# Side-chain replacements in an antibody Fv modelled against a thermonuclease family protein

## The starting design

The starting design was a 222-residue antibody Fv, positioned on a largely helical surface of its target, a thermonuclease family protein from the Terrabacteria group. All structures and binding effects described here are model predictions, and experiments could show otherwise.

Target sequence: MNSFLRAGLLGLMLLLLGCGQLAPSSTVLTGQVQRIVSGQTLEVLVSGENDQRAVRLLGISSPDLKQQPWGEAAQQGLATLVTQATVLLELGNPPQDRLGRNLAYVWRDRTLINEKLVAEGLVLASDFASPYSDRLRRAEEYARLMGYGIWNPAQPLRVTPAEFRKLNPS

Starting heavy (VH) and light (VL) sequences: VH: QVQLQQSGPGLVKPSGTLSLTCAVSGASIFGVHHYSWVRQSPGRGLEWIGGINFGGRAKYSPSLKSRVTMSVDQPKNQFSLHLTSVTAADTAVYYCARLGLFEGYWGQGTLVTVSS VL: DIQLTQSPSSLSVSVGDRVTITCRASQAIEDFLAWYQQKPGKAPKLLLYAGDNRASGVPSRFSGSGSGTDFTLTISSLQPEDFATYYCQHQLPPHFFGGGTKVEIK

This is the structural model for those sequences.
């Protein structure tokens, strides 16, 4: 094995598969929701820790907070679902983004919160492959067919969240 | 928690108008959900009457479409049912509900009797 | 319009029995079929959605299968609290219901 290329690839594979080396930590955390930042970002105090973590919901794309009315609608929808709740965080791989936010599928009881937000038409489903991508796409199809939220013909989301952020850089 | 509380008269004269109101609490103030009326009679089971979102867009059961109107009072967080030209066949327990993909929140039910 | 035909209309069963209820749609409805449980004097309670997904708090003895036109609700081992009437429901408007299946103690 070429030491530079194989060591780099093996190191990258181990970093990308770091949850495999840290198998229990790559699975599930439990915590209390502290604050709702947006339709896909919240702060959670994980059981046994003193500081809260920033958590980004995987597999969805929320309207920007400045993208009225749907940015605030998504934030309020997430708050309604998880305010004062104990949640289960199913961490992704990688478990954090480059901003240090944990990447997770968020559960309350038996409800996948990521999926519920999509089904209510508050956020878009992601195109990325994931363990839940089929569920998220089905939830989006449901919301579209029902005319929920961003799919409401009377008040639709007119540009994608990604396009909105591109046109309105912060 | 989402709760639905129904109100309205339980007795309606034939050819009159059945009117019921459903107050929603614990729900988002968004206009992103459809709220429904469903009725149930002893011999007929559950029958969806129609649904409306908080933006006021309504869909009605084809069999009742000509006699039914639904509306939203957004400041009061309420939605209402009006069924005109009632007959004895409209005697039923009426439920308001929020019927989502993962959820079904239901009001307590109101028996409405159509009788002189 | 979509019609949902449930069978059987009633069952007489004992605690511990495996119960199977079917719902046939007159047209394909993909997965968008719910199952409700209703006890006398109570509003219906959602059990299963999108054909085979359990609603929050529903015990694992309840399971669903099927897609398109033919759907099944199964109770793997009937409990005393499961005696009720069960309805299938199309989850897209018009939200037609099946005729119901009454599950009674033998």
């Amino acid at each position: 094995m070429n030491s530079f290329l194989r060591a780099g690839l093996l190191g990258l594979m181990l970093l990308l598969l770091g949850c495999g080396q840290l198998a229990p930590s790559s699975t599930v955390l439990t915590g209390q929701v502290q604050r709702i930042v947006s339709g896909q970002t919240l702060e959670v105090l994980v059981s046994g820790e003193n500081d809260q973590r920033a958590v980004r919901l995987l597999g969805i794309s929320s309207p920007d907070l400045k993208q009225q009315p749907w940015g605030e609608a998504a934030q309020q929808g997430l708050a309604t679902l998880v305010t004062q709740a104990t949640v289960l965080l199913e961490l992704g791989n990688p478990p954090q983004d480059r901003l240090g936010r944990n990447l997770a599928y968020v559960w309350r009881d038996r409800t996948l919160i990521n999926e519920k937000l999509v089904a209510e038409g508050l956020v878009l489903a992601s195109d990325f492959a994931s363990p839940y991508s089929d569920r998220l796409r089905r939830a989006e199809e449901y919301a579209r067919l029902m005319g929920y939220g961003i799919w409401n013909p009377a008040q639709p989301l007119r540009v994608t969240p990604a396009e909105f952020r591109k046109l309105n850089p912060s | 928690q989402v709760q639905l509380q129904q109100s309205g008269p339980g007795l309606v004269k034939p050819s009159g108008t059945l009117s019921l109101t459903c107050a929603v609490s614990g729900a988002s103030i968004f206009g992103v959900h459809h709220y429904s009326w469903v009725r149930q009679s002893p011999g007929r089971g559950l029958e969806w009457i129609g649904g409306i979102n908080f933006g006021g867009r309504a869909k009605y059961s084809p069999s009742l479409k000509s006699r039914v109107t639904m509306s939203v009072d957004q400041p009061k967080n309420q939605f209402s049912l009006h069924l005109t030209s009632v007959t004895a066949a409209d005697t039923a327990v009426y439920y308001c509900a929020r019927l989502g993909l993962f959820e079904g929140y239901w009001g307590q039910g109101t028996l409405v009797t159509v009788s002189s | 319009d979509i019609q949902l035909t449930q069978s059987p209309s009633s069952l007489s069963v004992s605690v511990g029995d495996r119960v199977t209820i079917t719902c046939r749609a007159s047209q394909a409805i993909e997965d968008f079929l719910a199952w409700y449980q209703q006890k006398p004097g109570k509003a219906p309670k959602l059990l299963l959605y999108a054909g085979d997904n359990r609603a929050s708090g529903v015990p694992s003895r309840f399971s669903g299968s099927g897609s398109g036109t033919d759907f099944t609700l199964t109770i793997s081992s009937l409990q005393p609290e499961d005696f009720a009437t069960y309805y299938c429901q199309h989850q897209l408007p018009p939200h037609f219901f099946g005729g119901g299946t009454k599950v009674e103690i033998k």

Numbering runs sequentially along each chain rather than following an antibody scheme.

In CDR-H3, heavy Leu101 lay against target Ala119, Ala139 and Tyr142, heavy Phe102 covered target Glu115, Lys116 and Ala119, and heavy Glu103 formed a salt bridge with that lysine. CDR-H1 reached target Glu120, Tyr148 and Gly149. The light chain gathered around the target helix running through Arg138 to Met146.

Each candidate was made from, and compared with, the best design so far, termed the baseline.

## Light Y49A and A50I

According to the model, light Y49A with A50I likely diminished binding greatly. Framework Tyr49 had only grazed target Glu115 and Arg135, while Ala50 had rested against target Arg138. The candidate could not be placed reliably on the target. A branched isoleucine may have crowded the arginine, or losing the tyrosine ring may have deprived nearby loops of support.

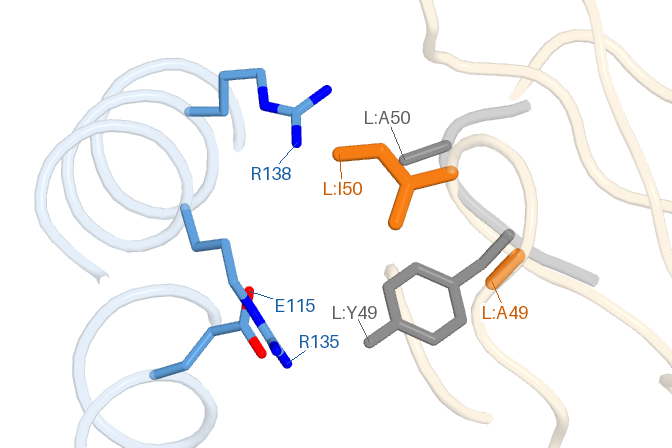
Light Y49A and A50I are shown with target Glu115, Arg135 and Arg138, with old side chains in gray, new ones in orange and target residues in blue. Dashes in these pictures mark polar contacts in a single prediction; some don't hold up in repeat predictions, and the text doesn't count them.

## Heavy L101F

The heavy L101F mutant looked like a step backward in the predictions. Leu101 had fitted among target Ala119, Ala139 and Tyr142, with its backbone hydrogen-bonded to the tyrosine. With phenylalanine, the binding mode became uncertain. Since both side chains are hydrophobic, this site probably selects for shape, and a rigid ring suited it less well.

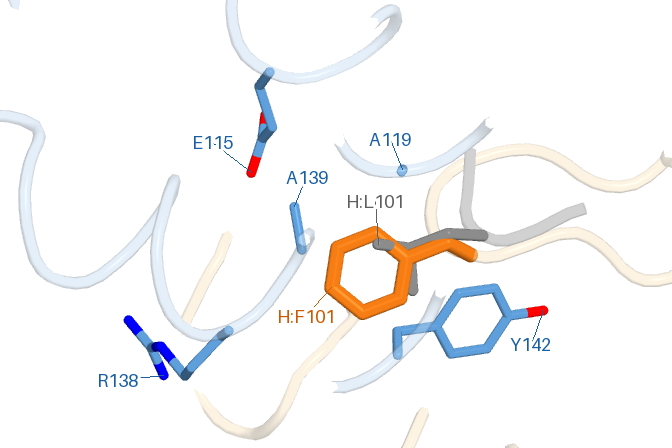
Heavy L101F is shown with target Glu115, Ala119, Arg138, Ala139 and Tyr142.

## Heavy G26S with light A50G and L92S

Predicted engagement of the target waned sharply with heavy G26S, light A50G and light L92S, and no dependable complex emerged. Heavy Gly26 had made no lasting contact, but light Ala50 had touched target Arg138, and light Leu92 had covered target Tyr142, Leu145 and Met146. Putting a small polar serine on that hydrophobic patch was a plausible cause, although it was not tested alone.

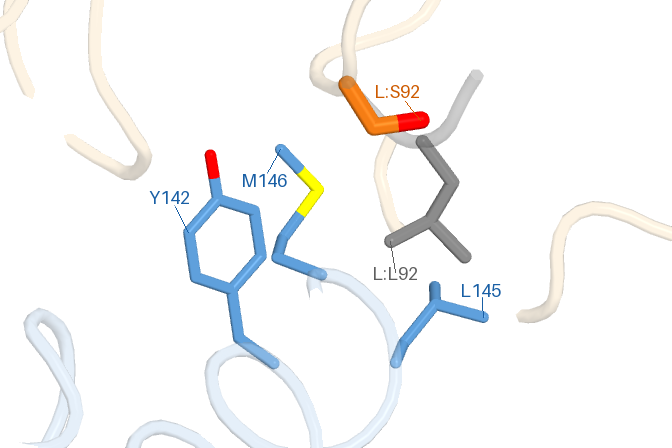
Light L92S is shown with target Tyr142, Leu145 and Met146.

## Heavy Y105I

The model indicated that heavy Y105I likely weakened binding. Neither residue at this CDR-H3 position contacted the target consistently, and heavy Val32 even gained a contact with target Glu120. The contacts therefore did not explain the decline.

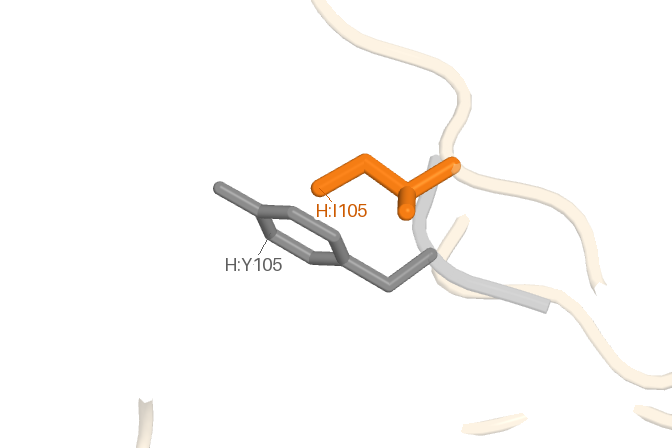
Heavy Y105I is shown with no target residue near enough to be drawn.

## Heavy I29F and light Q91Y

The candidate carrying heavy I29F and light Q91Y looked like a large setback in modelled binding. Heavy Ile29 had no persistent target contact, and light Gln91 had merely brushed target Tyr142 and Met146. The model could not settle on an arrangement for the new complex. Either ring might have distorted its loop, but the original contacts offered little explanation.

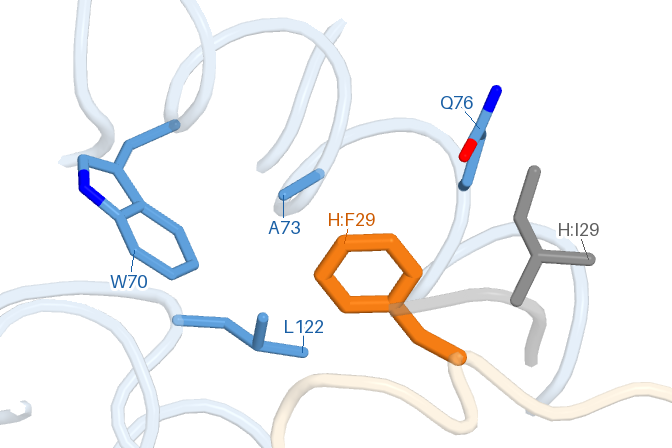
Heavy I29F is shown with target Trp70, Ala73, Gln76 and Leu122, with the candidate superposed on the baseline's pose.

## Heavy V32H and H34R

Computed engagement fell steeply for the heavy V32H and H34R candidate, whose placement was unreliable. These CDR-H1 residues had lain against a target loop, Val32 at Gly149 and His34 at Tyr148. Both replacements added length and polarity, possibly more than so close an approach could accommodate. The starting design remained the baseline.

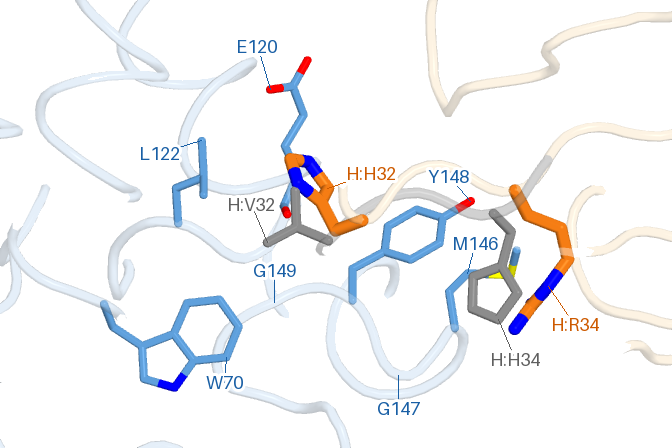
Heavy V32H and H34R are shown with target Trp70, Glu120, Leu122 and Met146 through Gly149.

## Light D31K and F32W

By the model's account, light D31K with F32W likely enhanced binding. In CDR-L1, Asp31 had formed a salt bridge with target Arg138, whereas Lys31 paired with target Glu141. The positive charge may also have offset light Glu30, which sat near that same glutamate. Trp32 kept the phenylalanine's contacts with target Arg138, Glu141 and Tyr142 and extended to Leu145, although light Leu92 lost touch with Tyr142. Charge pairing and the broader ring could both have contributed, and the two were carried forward in a new baseline.

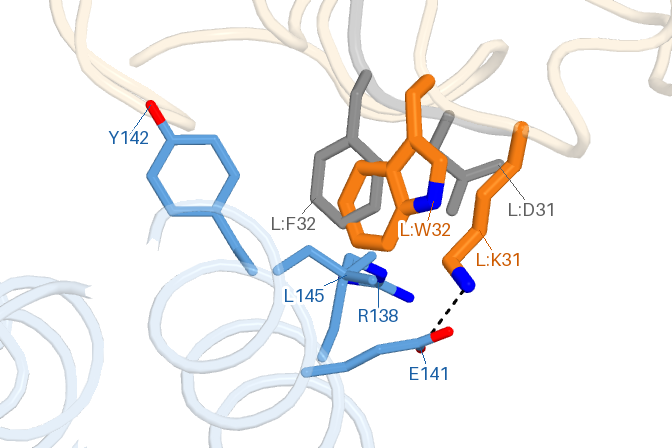
Light D31K and F32W are shown with target Arg138, Glu141, Tyr142 and Leu145.

## Heavy V32G, R57S and E103D

The mutant combining heavy V32G, R57S and E103D looked like an improvement in the predictions. In the baseline, Val32 had leaned on target Trp70 and Gly149. Gly32 instead made a backbone-to-backbone hydrogen bond with target Glu120, while heavy His34 gained contact with target Met146 and a backbone hydrogen bond to Tyr148. Removing the side chain may have let CDR-H1 settle closer.

The shorter Asp103 preserved the salt bridge to target Lys116, and position 57 had no regular target contact before or after. No single replacement could be credited, and all three entered the baseline.

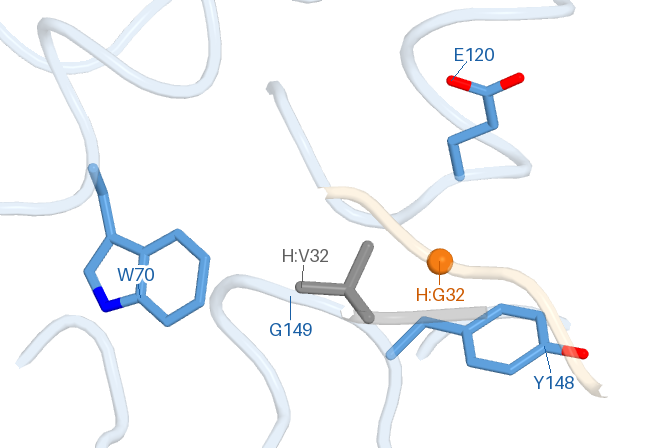
Heavy V32G is shown with target Trp70, Glu120, Tyr148 and Gly149.

## Heavy A27T and light W32Y

Modelled engagement dropped markedly with heavy A27T and light W32Y. Light Tyr32 hydrogen-bonded to target Glu141 and the backbone of Arg138, but of the tryptophan's broad packing it kept only that against Tyr142. The salt bridge from light Lys31 disappeared, as did the links from heavy His33 to target Glu120 and heavy Leu101 to target Ala139. Heavy Thr27 lost the alanine's faint contact with target Thr80, while heavy Phe30 reached target Ala73. The new hydrogen bonds apparently did not repay these losses, and the candidate was set aside.

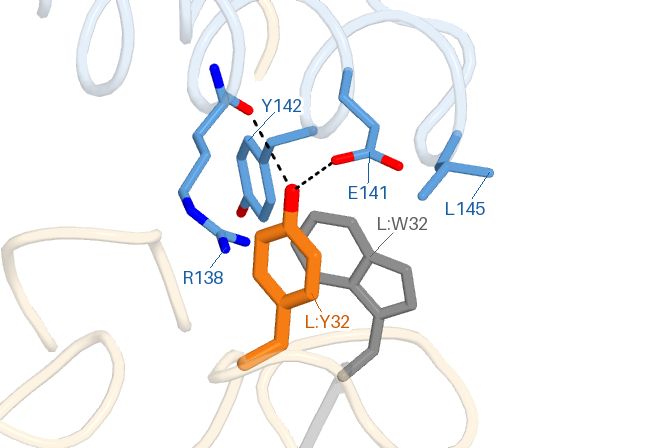
Light W32Y is shown with target Arg138, Glu141, Tyr142 and Leu145.

## Heavy R98Y

The model suggested that heavy R98Y likely strengthened binding. Arg98, at the base of CDR-H3, had held a positive charge near target Lys116. Tyr98 hydrogen-bonded to that lysine, so the gain plausibly came from exchanging repulsion for attraction.

CDR-H1 also rearranged. Heavy Phe30 met target Ala73, heavy Gly31 made a backbone-to-backbone hydrogen bond with target Gly149, and heavy His33 settled against target Tyr148. In return, His33 lost its hydrogen bond to target Glu120, and heavy His34 gave up its recently gained contacts. This candidate became the baseline.

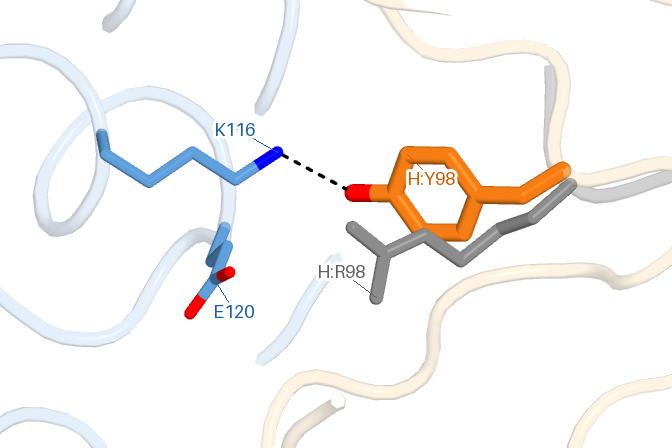
Heavy R98Y is shown with target Lys116 and Glu120.

## Heavy G31I and F102Y

The heavy G31I and F102Y mutant looked like a step down in predicted binding. Tyr102 still lay over target Glu115 and Lys116 and added a hydrogen bond to the lysine's backbone. Ile31, however, lost the glycine's bond to target Gly149. Heavy Phe30 shifted from target Ala73 and Gln76 to Gly77, Leu81 and Leu122, and heavy Leu101 left target Ala139. A branched residue may have prevented the backbone conformation that glycine allowed, though the tyrosine could not be cleared.

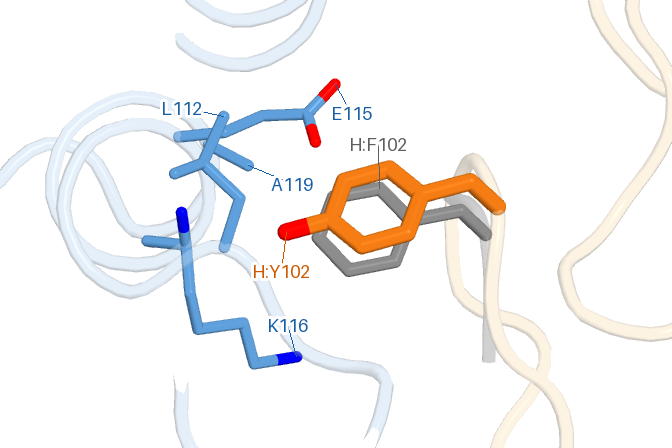
Heavy F102Y is shown with target Leu112, Glu115, Lys116 and Ala119.

## Heavy F102I and light L92P

Engagement was predicted to wane with heavy F102I and light L92P. Heavy Ile102 retained contact with target Glu115 and Lys116, while light Pro92 kept target Tyr142 and Leu145 but fell short of Met146. The light chain gained polar links from Tyr49 to target Glu115, Asp52 to target Arg138 and the Gln91 backbone to target Tyr142, and light Glu30 was no longer near target Glu141. Those gains were seemingly outweighed by reduced hydrophobic coverage and by the lost contacts of heavy Tyr98 with target Lys116 and heavy Phe30 with target Gln76.

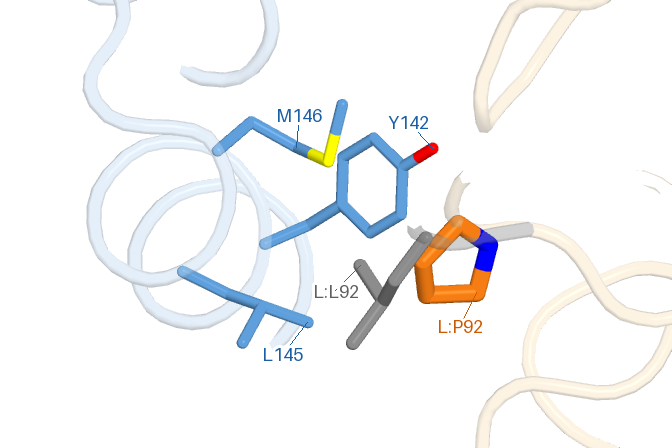
Light L92P is shown with target Tyr142, Leu145 and Met146.

## Heavy G26S and L101M with light Q91W

In the model, heavy G26S and L101M with light Q91W likely reduced binding severely, leaving the complex poorly defined. Heavy Gly26 had skimmed target Thr80, heavy Leu101 had nestled against target Ala139 and Tyr142, and light Gln91 had lightly touched target Tyr142 and Met146. All three positions had been altered in earlier unfavorable candidates. Crowding around Tyr142 was one possible cause, but the individual effects remained unresolved.

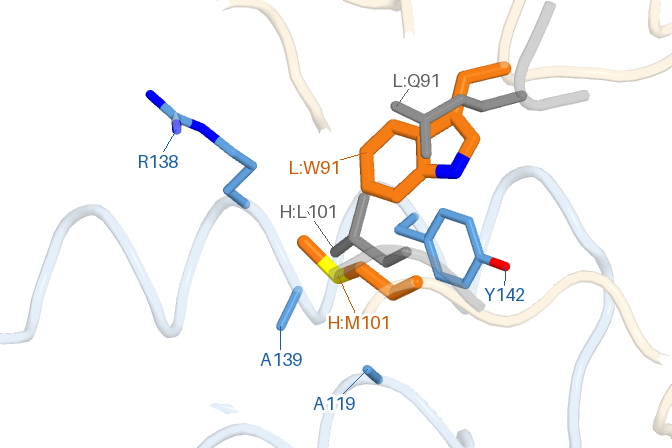
Heavy L101M and light Q91W are shown with target Ala119, Arg138, Ala139 and Tyr142.

## Heavy L99I and G100P

The heavy L99I and G100P mutant looked like a major step backward in the computed comparison. Both CDR-H3 positions lost their marginal contact with target Tyr142. Farther away, heavy Phe30 left target Ala73 and Gln76, and heavy Gly31 lost its bond to target Gly149. Heavy His34 met target Tyr148 and the light Gln91 backbone bonded to target Tyr142, evidently without compensating. Proline restricts the backbone, and it or the isoleucine may have reshaped CDR-H3 enough to displace CDR-H1.

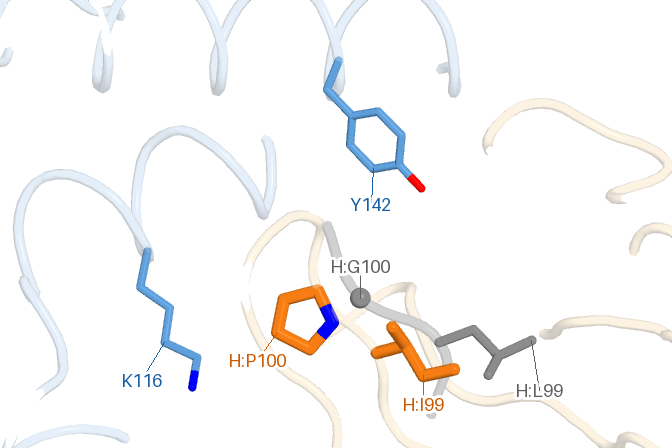
Heavy L99I and G100P are shown with target Lys116 and Tyr142.

## The resulting design

The best design overall was the R98Y candidate, which carried light D31K and F32W with heavy V32G, R57S, R98Y and E103D. Its predicted binding was far better than that of the starting design, and its interface was modelled with confidence.

Final sequences: VH: QVQLQQSGPGLVKPSGTLSLTCAVSGASIFGGHHYSWVRQSPGRGLEWIGGINFGGSAKYSPSLKSRVTMSVDQPKNQFSLHLTSVTAADTAVYYCAYLGLFDGYWGQGTLVTVSS VL: DIQLTQSPSSLSVSVGDRVTITCRASQAIEKWLAWYQQKPGKAPKLLLYAGDNRASGVPSRFSGSGSGTDFTLTISSLQPEDFATYYCQHQLPPHFFGGGTKVEIK

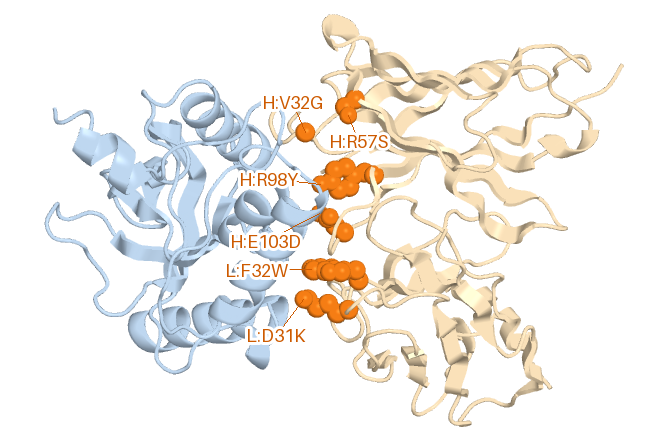
The whole final complex is shown with the target in pale blue, the binder in pale orange and side chains that differ from the start as orange spheres.

## What the target favored

The predictions favored hydrophobic coverage of the target helix bearing Ala139, Tyr142, Leu145 and Met146, supplied by leucines at heavy 101 and light 92, a broad tryptophan at light 32 and proline at light 93. Around this core they favored complementary polar groups: heavy Asp103 and Tyr98 at target Lys116, and light Lys31 at target Glu141. Heavy Phe102 covered target Glu115 and Lys116, while glycines at heavy 31 and 32 accompanied a close fit of CDR-H1 near target Glu120, Tyr148 and Gly149.

Single replacements argued against a positive charge at heavy 98, phenylalanine at heavy 101 and isoleucine at heavy 105. Combined replacements argued more tentatively against shrinking light 32 or 92, placing a ring at light 91, enlarging heavy 31 or 32, and stiffening heavy 100. Added hydrogen bonds did not rescue predicted binding when established packing was lost.